Mutating a minibinder against a bacterial glutathione peroxidase

A protein surface built mostly from loops poses an awkward chemical problem. Aromatic rings that could be buried lie beside charges and backbone groups that need either water or a polar partner, and a binder has to accommodate them all. The target here, a bacterial glutathione peroxidase, presented such a surface to a 63-residue minibinder.

Target sequence: MKILLSAALLAATTAQACPDYLNLELRELATTTRHHLCQLTEGKVVLVVNTASYCGYTRQFASLERLHRQYAQRGLVVLGFPSNDFRQEDGSEEKAAGVCRRDYGVTFPMFNFSHVRGAEANALFKALAAYSRAPDWNFNKYLLGRDGKLIARYGAGQTPDRNPLLRQIEQALSQ

Starting binder sequence: GKRIARLLVTIRLKDGRVLKFIIVQEIEDDVIDEEKFGKAVQKFLAENGLDLDNVLKIKNKEI

In silico complex, binder last:
Amino acid sequence: MKILLSAALLAATTAQACPDYLNLELRELATTTRHHLCQLTEGKVVLVVNTASYCGYTRQFASLERLHRQYAQRGLVVLGFPSNDFRQEDGSEEKAAGVCRRDYGVTFPMFNFSHVRGAEANALFKALAAYSRAPDWNFNKYLLGRDGKLIARYGAGQTPDRNPLLRQIEQALSQ
Amino acid sequence: GKRIARLLVTIRLKDGRVLKFIIVQEIEDDVIDEEKFGKAVQKFLAENGLDLDNVLKIKNKEI
């Protein structure tokens, strides 16, 4: 007999206490700025991508930046996780940040170097591995819904701003 | 459009060795197929009794 309870439950789904795997504080690539992923991702559709900063060989940074620019105001957040797990990261955060910004114009959040597979992976990538599978190469994509739960995983071959991933992003955003 | 790309892959190992091999792939709109590239690299490593733990750096260049 409390229809307001249903509305309050929707508001109390702000007790959408951040999933443990998003309860992380990470440093922005080549800066001292720190971000809490819960705050960045709350209520948003999230595209998590493990990356490597090798110049001239992948246009996926440009594709990811187009998604960021086009969909950020609709609630998409793109998060980049540079890693040397596949041996294509230079090891210098300053070089990686310079290349990404200068060559590809990346403005979405990119974090400090980390592992994205194996025992040393951070809590986010451990959870992604458990719910689906760990990255098998650079530019694996993981789409999270507004509730922080995994919707889908795409391998390195999926161009981020093309179907089927683009369609799935739009569907998630309309929720 | 579609075209054939020849990619020279250079693998620098932690022990100082440098290995090189060529990947040939059909690409569209000048975009390297990263999934096929990654699979080819890992296959080449396995065929040489190696894995990514042996590797310091991987580079490629179209030739």
């Amino acid at each position: 007999m409390k229809i307001l309870l249903s509305a309050a439950l929707l508001a109390a789904t702000t007790a959408q206490a951040c999933p443990d795997y998003l309860n992380l504080e990470l440093r922005e690539l080549a800066t001292t700025t720190r971000h809490h992923l819960c705050q960045l991702t709350e209520g948003k559709v999230v595209l998590v991508v493990n990356t490597a900063s090798y110049c001239g060989y992948t246009r996926q940074f440009a594709s990811l930046e187009r998604l960021h620019r086009q969909y950020a105001q609709r609630g998409l957040v793109v998060l980049g996780f540079p890693s040397n797990d596949f041996r294509q990261e230079d090891g210098s955060e300053e070089k990686a940040a310079g290349v990404c910004r200068r060559d590809y114009g990346v403005t979405f959040p990119m974090f400090n170097f980390s592992h994205v597979r194996g025992a040393e992976a951070n809590a986010l990538f451990k959870a992604l591995a458990a719910y689906s599978r760990a990255p098998d190469w650079n530019f694996n994509k993981y789409l999270l819904g507004r509730d922080g739960k995994l919707i889908a995983r795409y391998g390195a071959g999926q161009t981020p701003d093309r179907n089927p991933l683009l369609r799935q992003i739009e569907q998630a955003l309309s929720q | 459009g579609k075209r054939i790309a020849r990619l020279l892959v250079t693998i620098r190992l932690k022990d100082g060795r440098v290995l090189k091999f060529i990947i040939v792939q059909e690409i569209e709109d000048d975009v390297i197929d990263e999934e096929k590239f990654g699979k080819a690299v890992q296959k080449f490593l396995a065929e040489n009794g190696l894995d990514l733990d042996n590797v310091l750096k991987i580079k490629n260049k179209e030739i």

All structures and binding outcomes here were computed, with no affinity measurements behind them.

In the starting model, the binder's first helix lay against target Trp137 and Ala156, while a loop and the third strand met target Phe86, Arg87, Gln88 and Asp90. Each round mutated the parent sequence, meaning the best design up to that point, and was judged against it.

Round 1 tested p.Gly38Leu, which was predicted to be strongly detrimental to binding. Binder Gly38, in the first helix, had only grazed target Trp137, and with leucine there the binder could not be placed reliably. Glycine has no side chain, so a light contact may have meant that there was little room to spare.

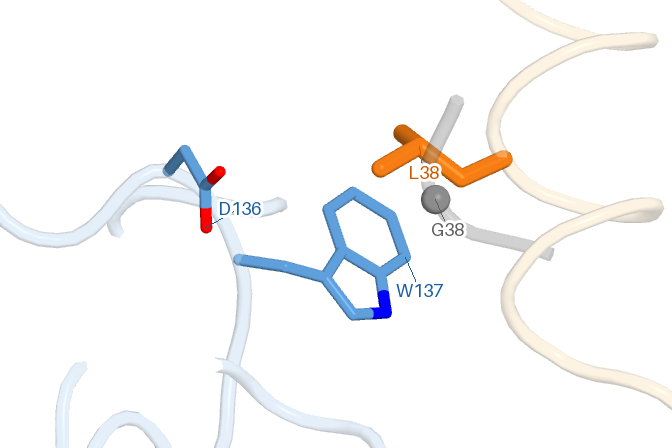
Binder p.Gly38Leu beside target Asp136 and Trp137, with the old side chain in gray, the new one in orange and target residues in blue. Here and below, any dashes link polar atoms that lie close in one sampled model; the discussion ignores those that don't recur across predictions.

In round 2, scoring p.Val41Tyr suggested much poorer binding. Binder Val41, one helical turn farther along, had rested against target Trp137, whereas the variant gave no dependable complex. A large phenol ring probably could not fit where the compact valine had sat, and the valine was kept.

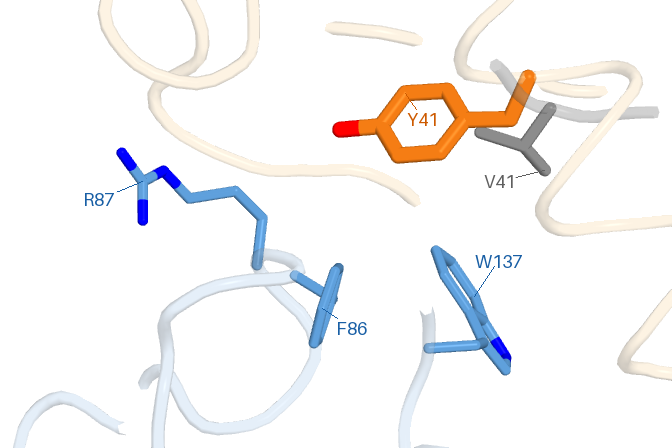
Binder p.Val41Tyr with target Phe86, Arg87 and Trp137.

Predicted binding after p.Asn60Ile, in round 3, was better than that of the parent sequence. On the binder's third strand, asparagine had brushed target Tyr57 and Gln88. Isoleucine brushed only Gln88, but binder Phe37 now settled against that residue too. Beta-branched side chains suit strands, so the benefit may have come from steadying the binder's own shape. The mutation was carried forward.

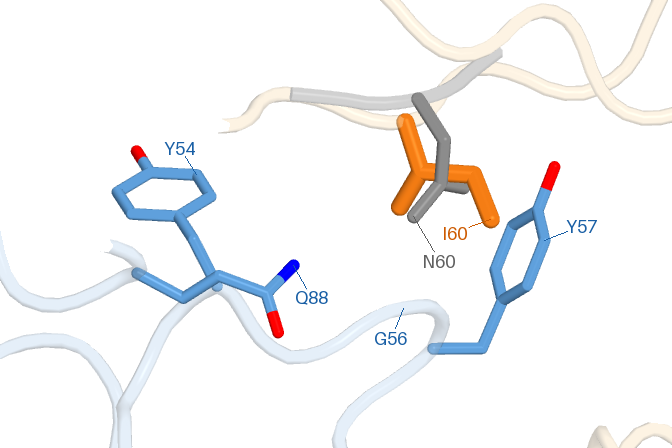
Binder p.Asn60Ile with target Tyr54, Gly56, Tyr57 and Gln88.

Swapped into the parent sequence in round 4, p.Ile58Arg severely impaired modelled binding. Binder Ile58, also on the third strand, had formed a backbone-to-backbone hydrogen bond with target Arg87 and lain against Arg87 and Gln88. The variant had no reliable placement, plausibly because it brought a long, positive side chain up to a target arginine.

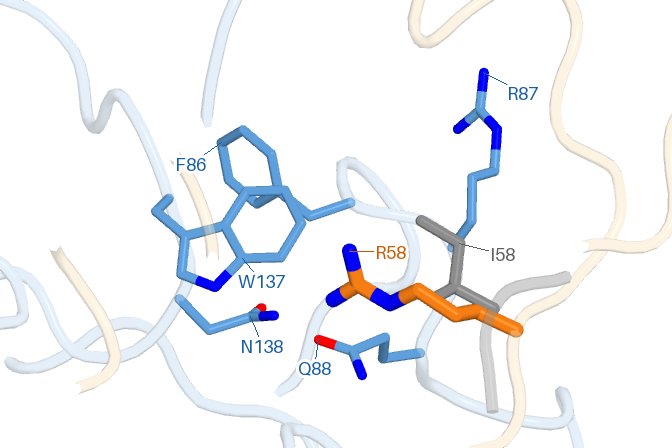
Binder p.Ile58Arg, overlaid on the earlier pose, with target Phe86, Arg87, Gln88 and Trp137.

The p.Ile60His variant of round 5 showed reduced predicted binding. Histidine skimmed target Gln88 just as isoleucine had, but binder Ile32 lost its packing against target Tyr57, and binder Phe37 against target Gln88. This fitted the idea that position 60 acted through its neighbours, which the more polar ring may have supported less well. Isoleucine stayed.

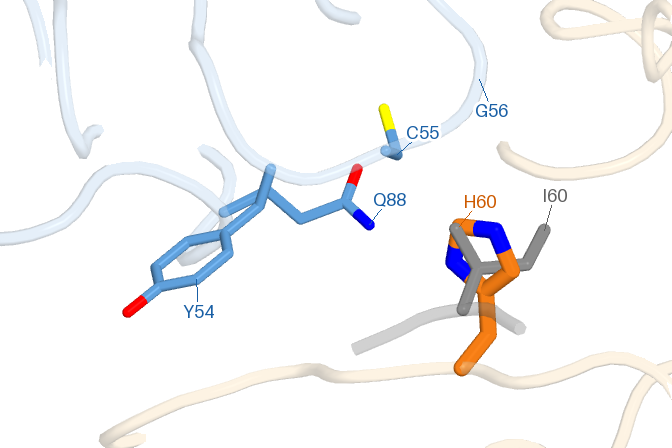
Binder p.Ile60His with target Tyr54, Cys55, Gly56 and Gln88.

Round 6 combined p.Glu34Gln and p.Gly38Lys, a pair computed to be highly detrimental to binding. In the parent sequence, binder Glu34 had reached from the first helix to target Cys55, Phe139 and Ala156, with binder Gly38 just touching target Trp137. No credible complex emerged. Crowding by lysine would have echoed round 1, although the two mutations were not separated.

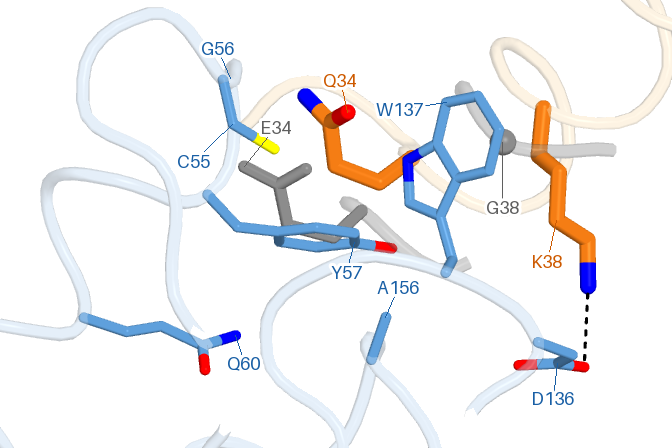
Binder p.Glu34Gln and p.Gly38Lys with target residues including Cys55, Trp137 and Ala156.

For p.Leu56Asp, in round 7, the calculation suggested essentially unchanged binding. Both side chains at this third-strand position made only glancing contact with target Arg87. Binder Asp53 regained a salt bridge to that arginine, seen in the starting model, but exposed ion pairs often add little because water competes for them. The mutation was not adopted.

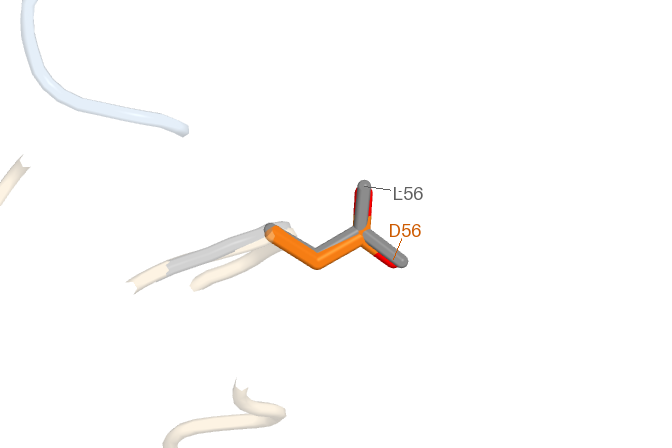
Binder p.Leu56Asp, with no target residue close enough to be drawn.

With p.Leu56Gln and p.Ile58Asp in round 8, expected binding was far worse than that of the parent sequence. Binder Leu56 had been peripheral, whereas binder Ile58 had hydrogen-bonded to target Arg87 and pressed on it and Gln88. The variant could not be positioned with confidence. Since position 56 had just tolerated a polar residue, suspicion fell on Asp58, a poor strand former with little nonpolar surface.

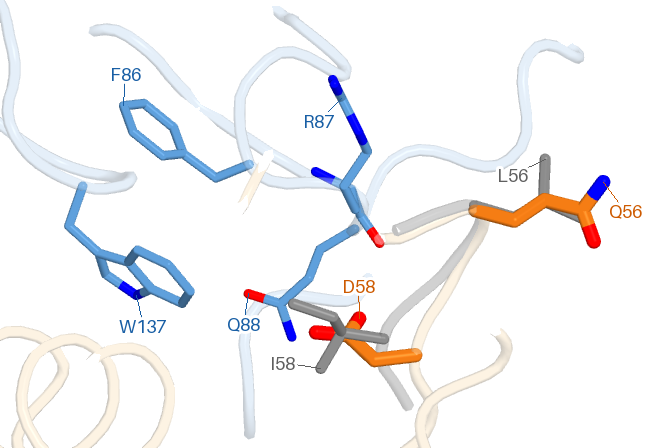
Binder p.Leu56Gln and p.Ile58Asp, overlaid on the earlier pose, with target Phe86, Arg87, Gln88 and Trp137.

Introduced in round 9, p.Glu62Ile boosted predicted binding. Near the end of the binder's third strand, glutamate had scarcely reached target Tyr57, but isoleucine packed against it. A hydrocarbon side chain can cover an aromatic ring without the cost of stripping water from a charge, which probably explained the gain. Ile62 joined Ile60 in the parent sequence.

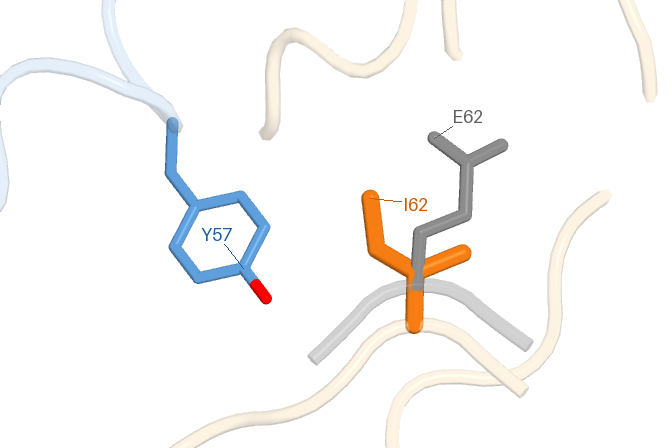
Binder p.Glu62Ile with target Tyr57.

In round 10, the p.Gly38Ala variant showed greatly reduced binding in the model. Alanine made fuller contact with target Trp137 than glycine had, and binder Glu34 gained contact with target Tyr57. However, binder Asp29 lost its packing and salt bridge with target Arg59, and binder Ile32 lost its backbone hydrogen bond to target Tyr57. Even one methyl group apparently shifted the binder, so a new local contact came at a price elsewhere.

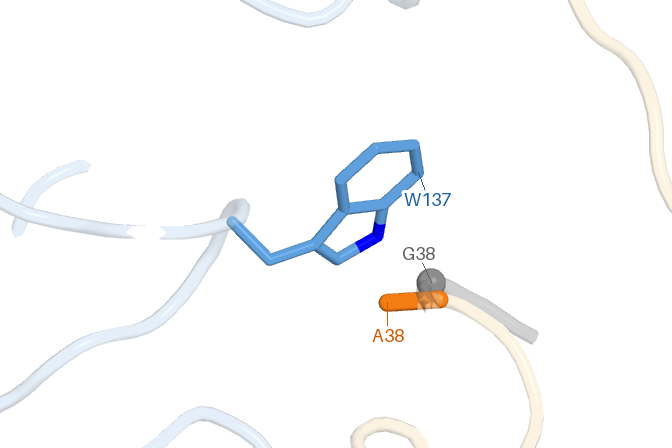
Binder p.Gly38Ala with target Trp137.

Round 11 paired p.Val41Leu with p.Leu52Phe, and the predicted effect on binding was sharply detrimental. Binder Val41 had contacted target Trp137, while binder Leu52, in a loop, had leaned on target Phe86 and made a backbone hydrogen bond with Arg87. No trustworthy arrangement was found. Both replacements were hydrophobic but larger, suggesting overfilling at one or both positions.

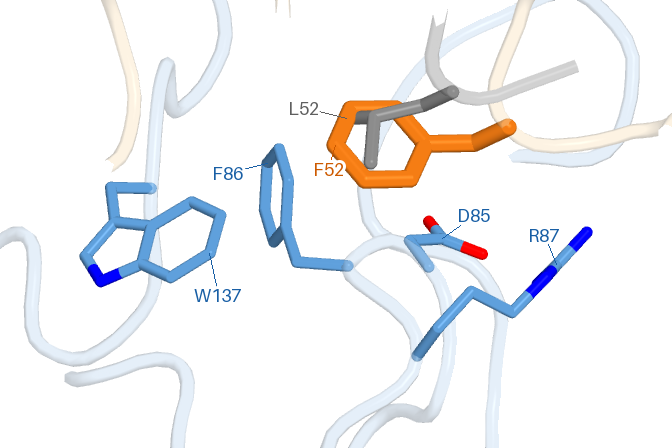
Binder p.Leu52Phe with target Asp85, Phe86, Arg87 and Trp137.

Scoring p.Leu52Ile with p.Val55Asp in round 12 predicted far poorer binding. Both binder loop residues had made backbone hydrogen bonds with target Arg87, with the leucine against target Phe86 and the valine against the arginine itself. The variant found no convincing position. Altered branching or the new charge may have distorted the loop; an acid near an arginine did not guarantee a salt bridge.

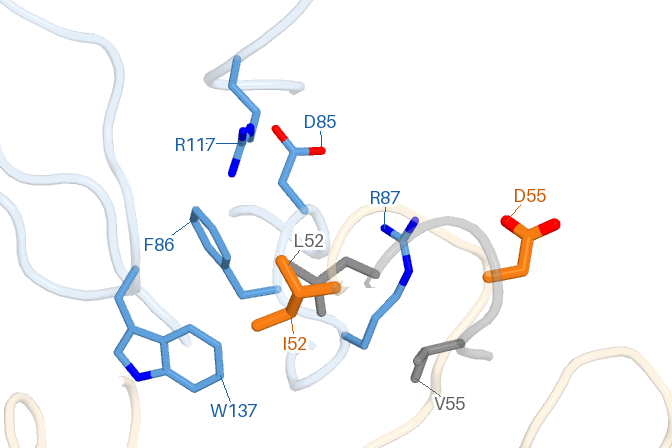
Binder p.Leu52Ile and p.Val55Asp, overlaid on the earlier pose, with target Asp85, Phe86, Arg87 and Arg117.

After p.Gln42Arg and p.Ile58Leu in round 13, computed binding was much worse than that of the parent sequence. In the binder's helix, Arg42 kept glutamine's hydrogen bond to the backbone of target Asp136. Binder Leu58 kept the backbone bond and packing with target Arg87 and also reached Gln88 and Trp137. These contacts did not explain the decline, and neither mutation was retained.

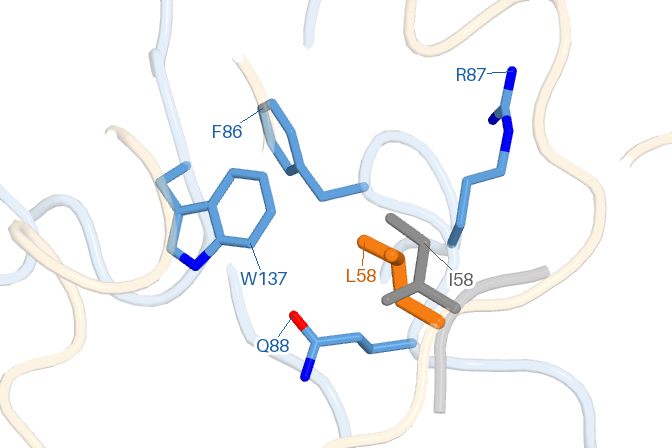
Binder p.Ile58Leu with target Phe86, Arg87, Gln88 and Trp137.

Placed together in the parent sequence in round 14, p.Glu34Gln and p.Gln42Met strengthened predicted binding. By then, binder Glu34 had been hydrogen-bonding to target Tyr54 and Trp137 and lying against Tyr54, Phe139 and Ala156. Glutamine bonded to the backbone of target Gly56, engaged Trp137 through both side-chain and backbone hydrogen bonds, and rested on Thr58 and Ala156. Binder Met42 gave up the bond to target Asp136 and made no lasting contact.

Elsewhere, binder Ile58 gained a backbone hydrogen bond with target Gln88, while binder Asp29 and Glu35 lost packing against target Arg59 and Gly157, respectively. An amide can donate a hydrogen bond to a backbone carbonyl, as a carboxylate cannot, and methionine suits helices, so either mutation might have helped. Both were carried forward.

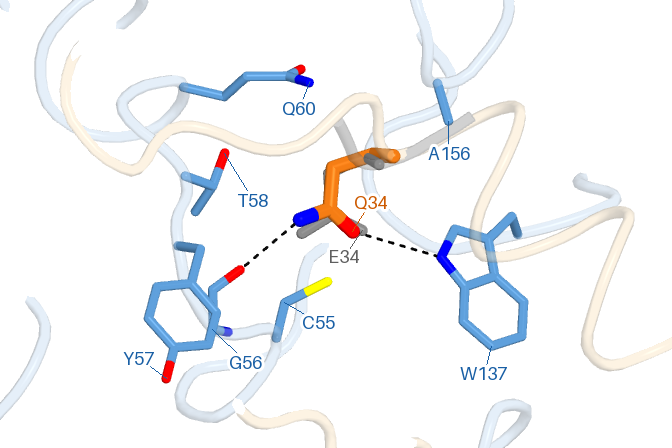
Binder p.Glu34Gln with target residues including Gly56, Thr58, Trp137 and Ala156.

The p.Leu52Lys variant of round 15 showed a large drop in predicted binding. Binder Leu52 had covered target Phe86 and made a backbone hydrogen bond with Arg87, but with lysine the placement became uncertain. A flexible, positive side chain was probably a poor match for a phenyl ring beside an arginine.

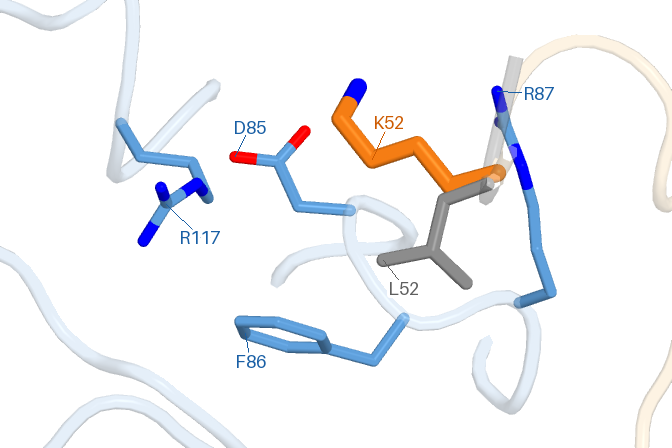
Binder p.Leu52Lys with target Asp85, Phe86, Arg87 and Arg117.

Round 16 brought p.Val31Glu and p.Ile60Gln, which together were about neutral for modelled binding. Binder loop position 31 still lay against target Arg59 and added a hydrogen bond to its backbone. Binder Gln60 preserved the contact isoleucine now made with target Tyr57 and bonded to target Gln88 and the Cys55 backbone. Meanwhile, binder Gln34, Phe37 and Lys57 lost packing against target Thr58, Gln88 and Asp90, respectively. Gains and losses seemingly cancelled, and the parent sequence stood.

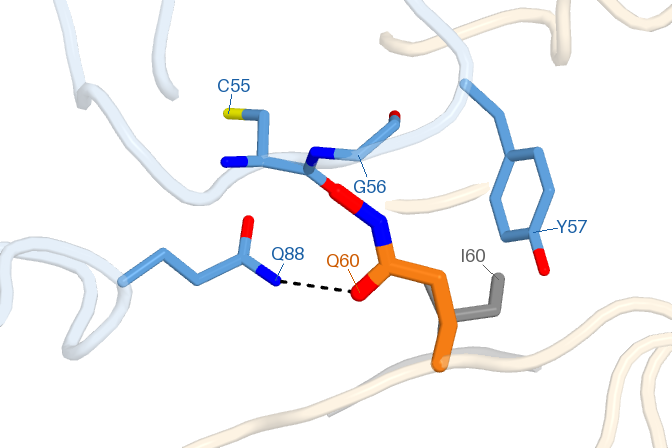
Binder p.Ile60Gln with target Cys55, Gly56, Tyr57 and Gln88.

In round 17, p.Ile58Glu greatly impaired predicted binding. Binder Ile58 had nestled against target Arg87 and made backbone hydrogen bonds with it and Gln88, whereas glutamate yielded no reliable complex. Both positive and negative charges had now fared badly here, suggesting that nonpolar shape and strand geometry mattered more than charge pairing.

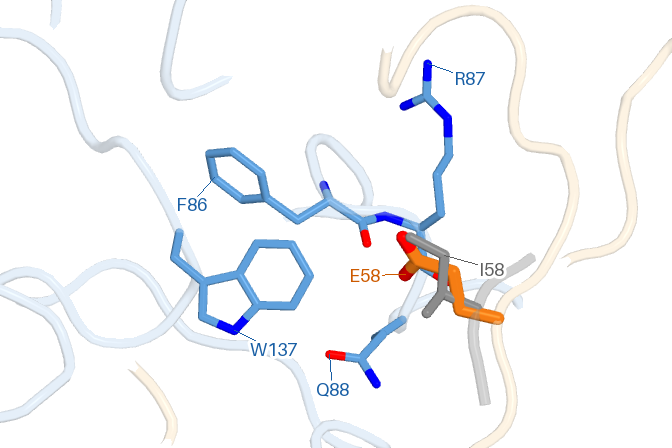
Binder p.Ile58Glu, overlaid on the earlier pose, with target Phe86, Arg87, Gln88 and Trp137.

The best design overall came from round 14 and carried p.Glu34Gln, p.Gln42Met, p.Asn60Ile and p.Glu62Ile. It was predicted to bind far better than the starting binder, and its interface was modelled with confidence.

Final binder sequence: GKRIARLLVTIRLKDGRVLKFIIVQEIEDDVIDQEKFGKAVMKFLAENGLDLDNVLKIKIKII

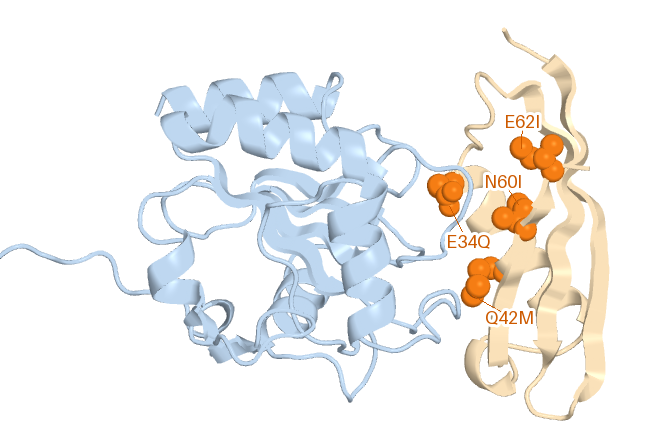
The whole final complex, with the target in pale blue, the binder in pale orange and side chains that differ from the start as orange spheres.

Taken together, the predictions favored a binder helix fitted closely against target Trp137, with Phe37 and a compact Val41 providing the packing and glycine at position 38, where even alanine was costly. Around target Phe86, Arg87 and Gln88, they favored the binder's aliphatic Leu52, Val55 and Ile58 and their backbone hydrogen bonds, flanked by salt bridges from binder Asp53 to target Arg87 and from binder Lys57 to target Asp90. Target Tyr57 was well served by the binder's nonpolar Ile32, Ile60 and Ile62, although glutamine at position 60 was tolerated alongside Glu31. A neutral, hydrogen-bonding amide at binder position 34 was favored in combination with Met42.

The predictions argued against any side chain at binder position 38, extra bulk at 41, lysine at 52 and charge of either sign at 58. Even conservative swaps at 41, 52 and 58 fared badly in the pairs tested, so the favored approach was to preserve that close-fitting centre and add nonpolar contact around target Tyr57.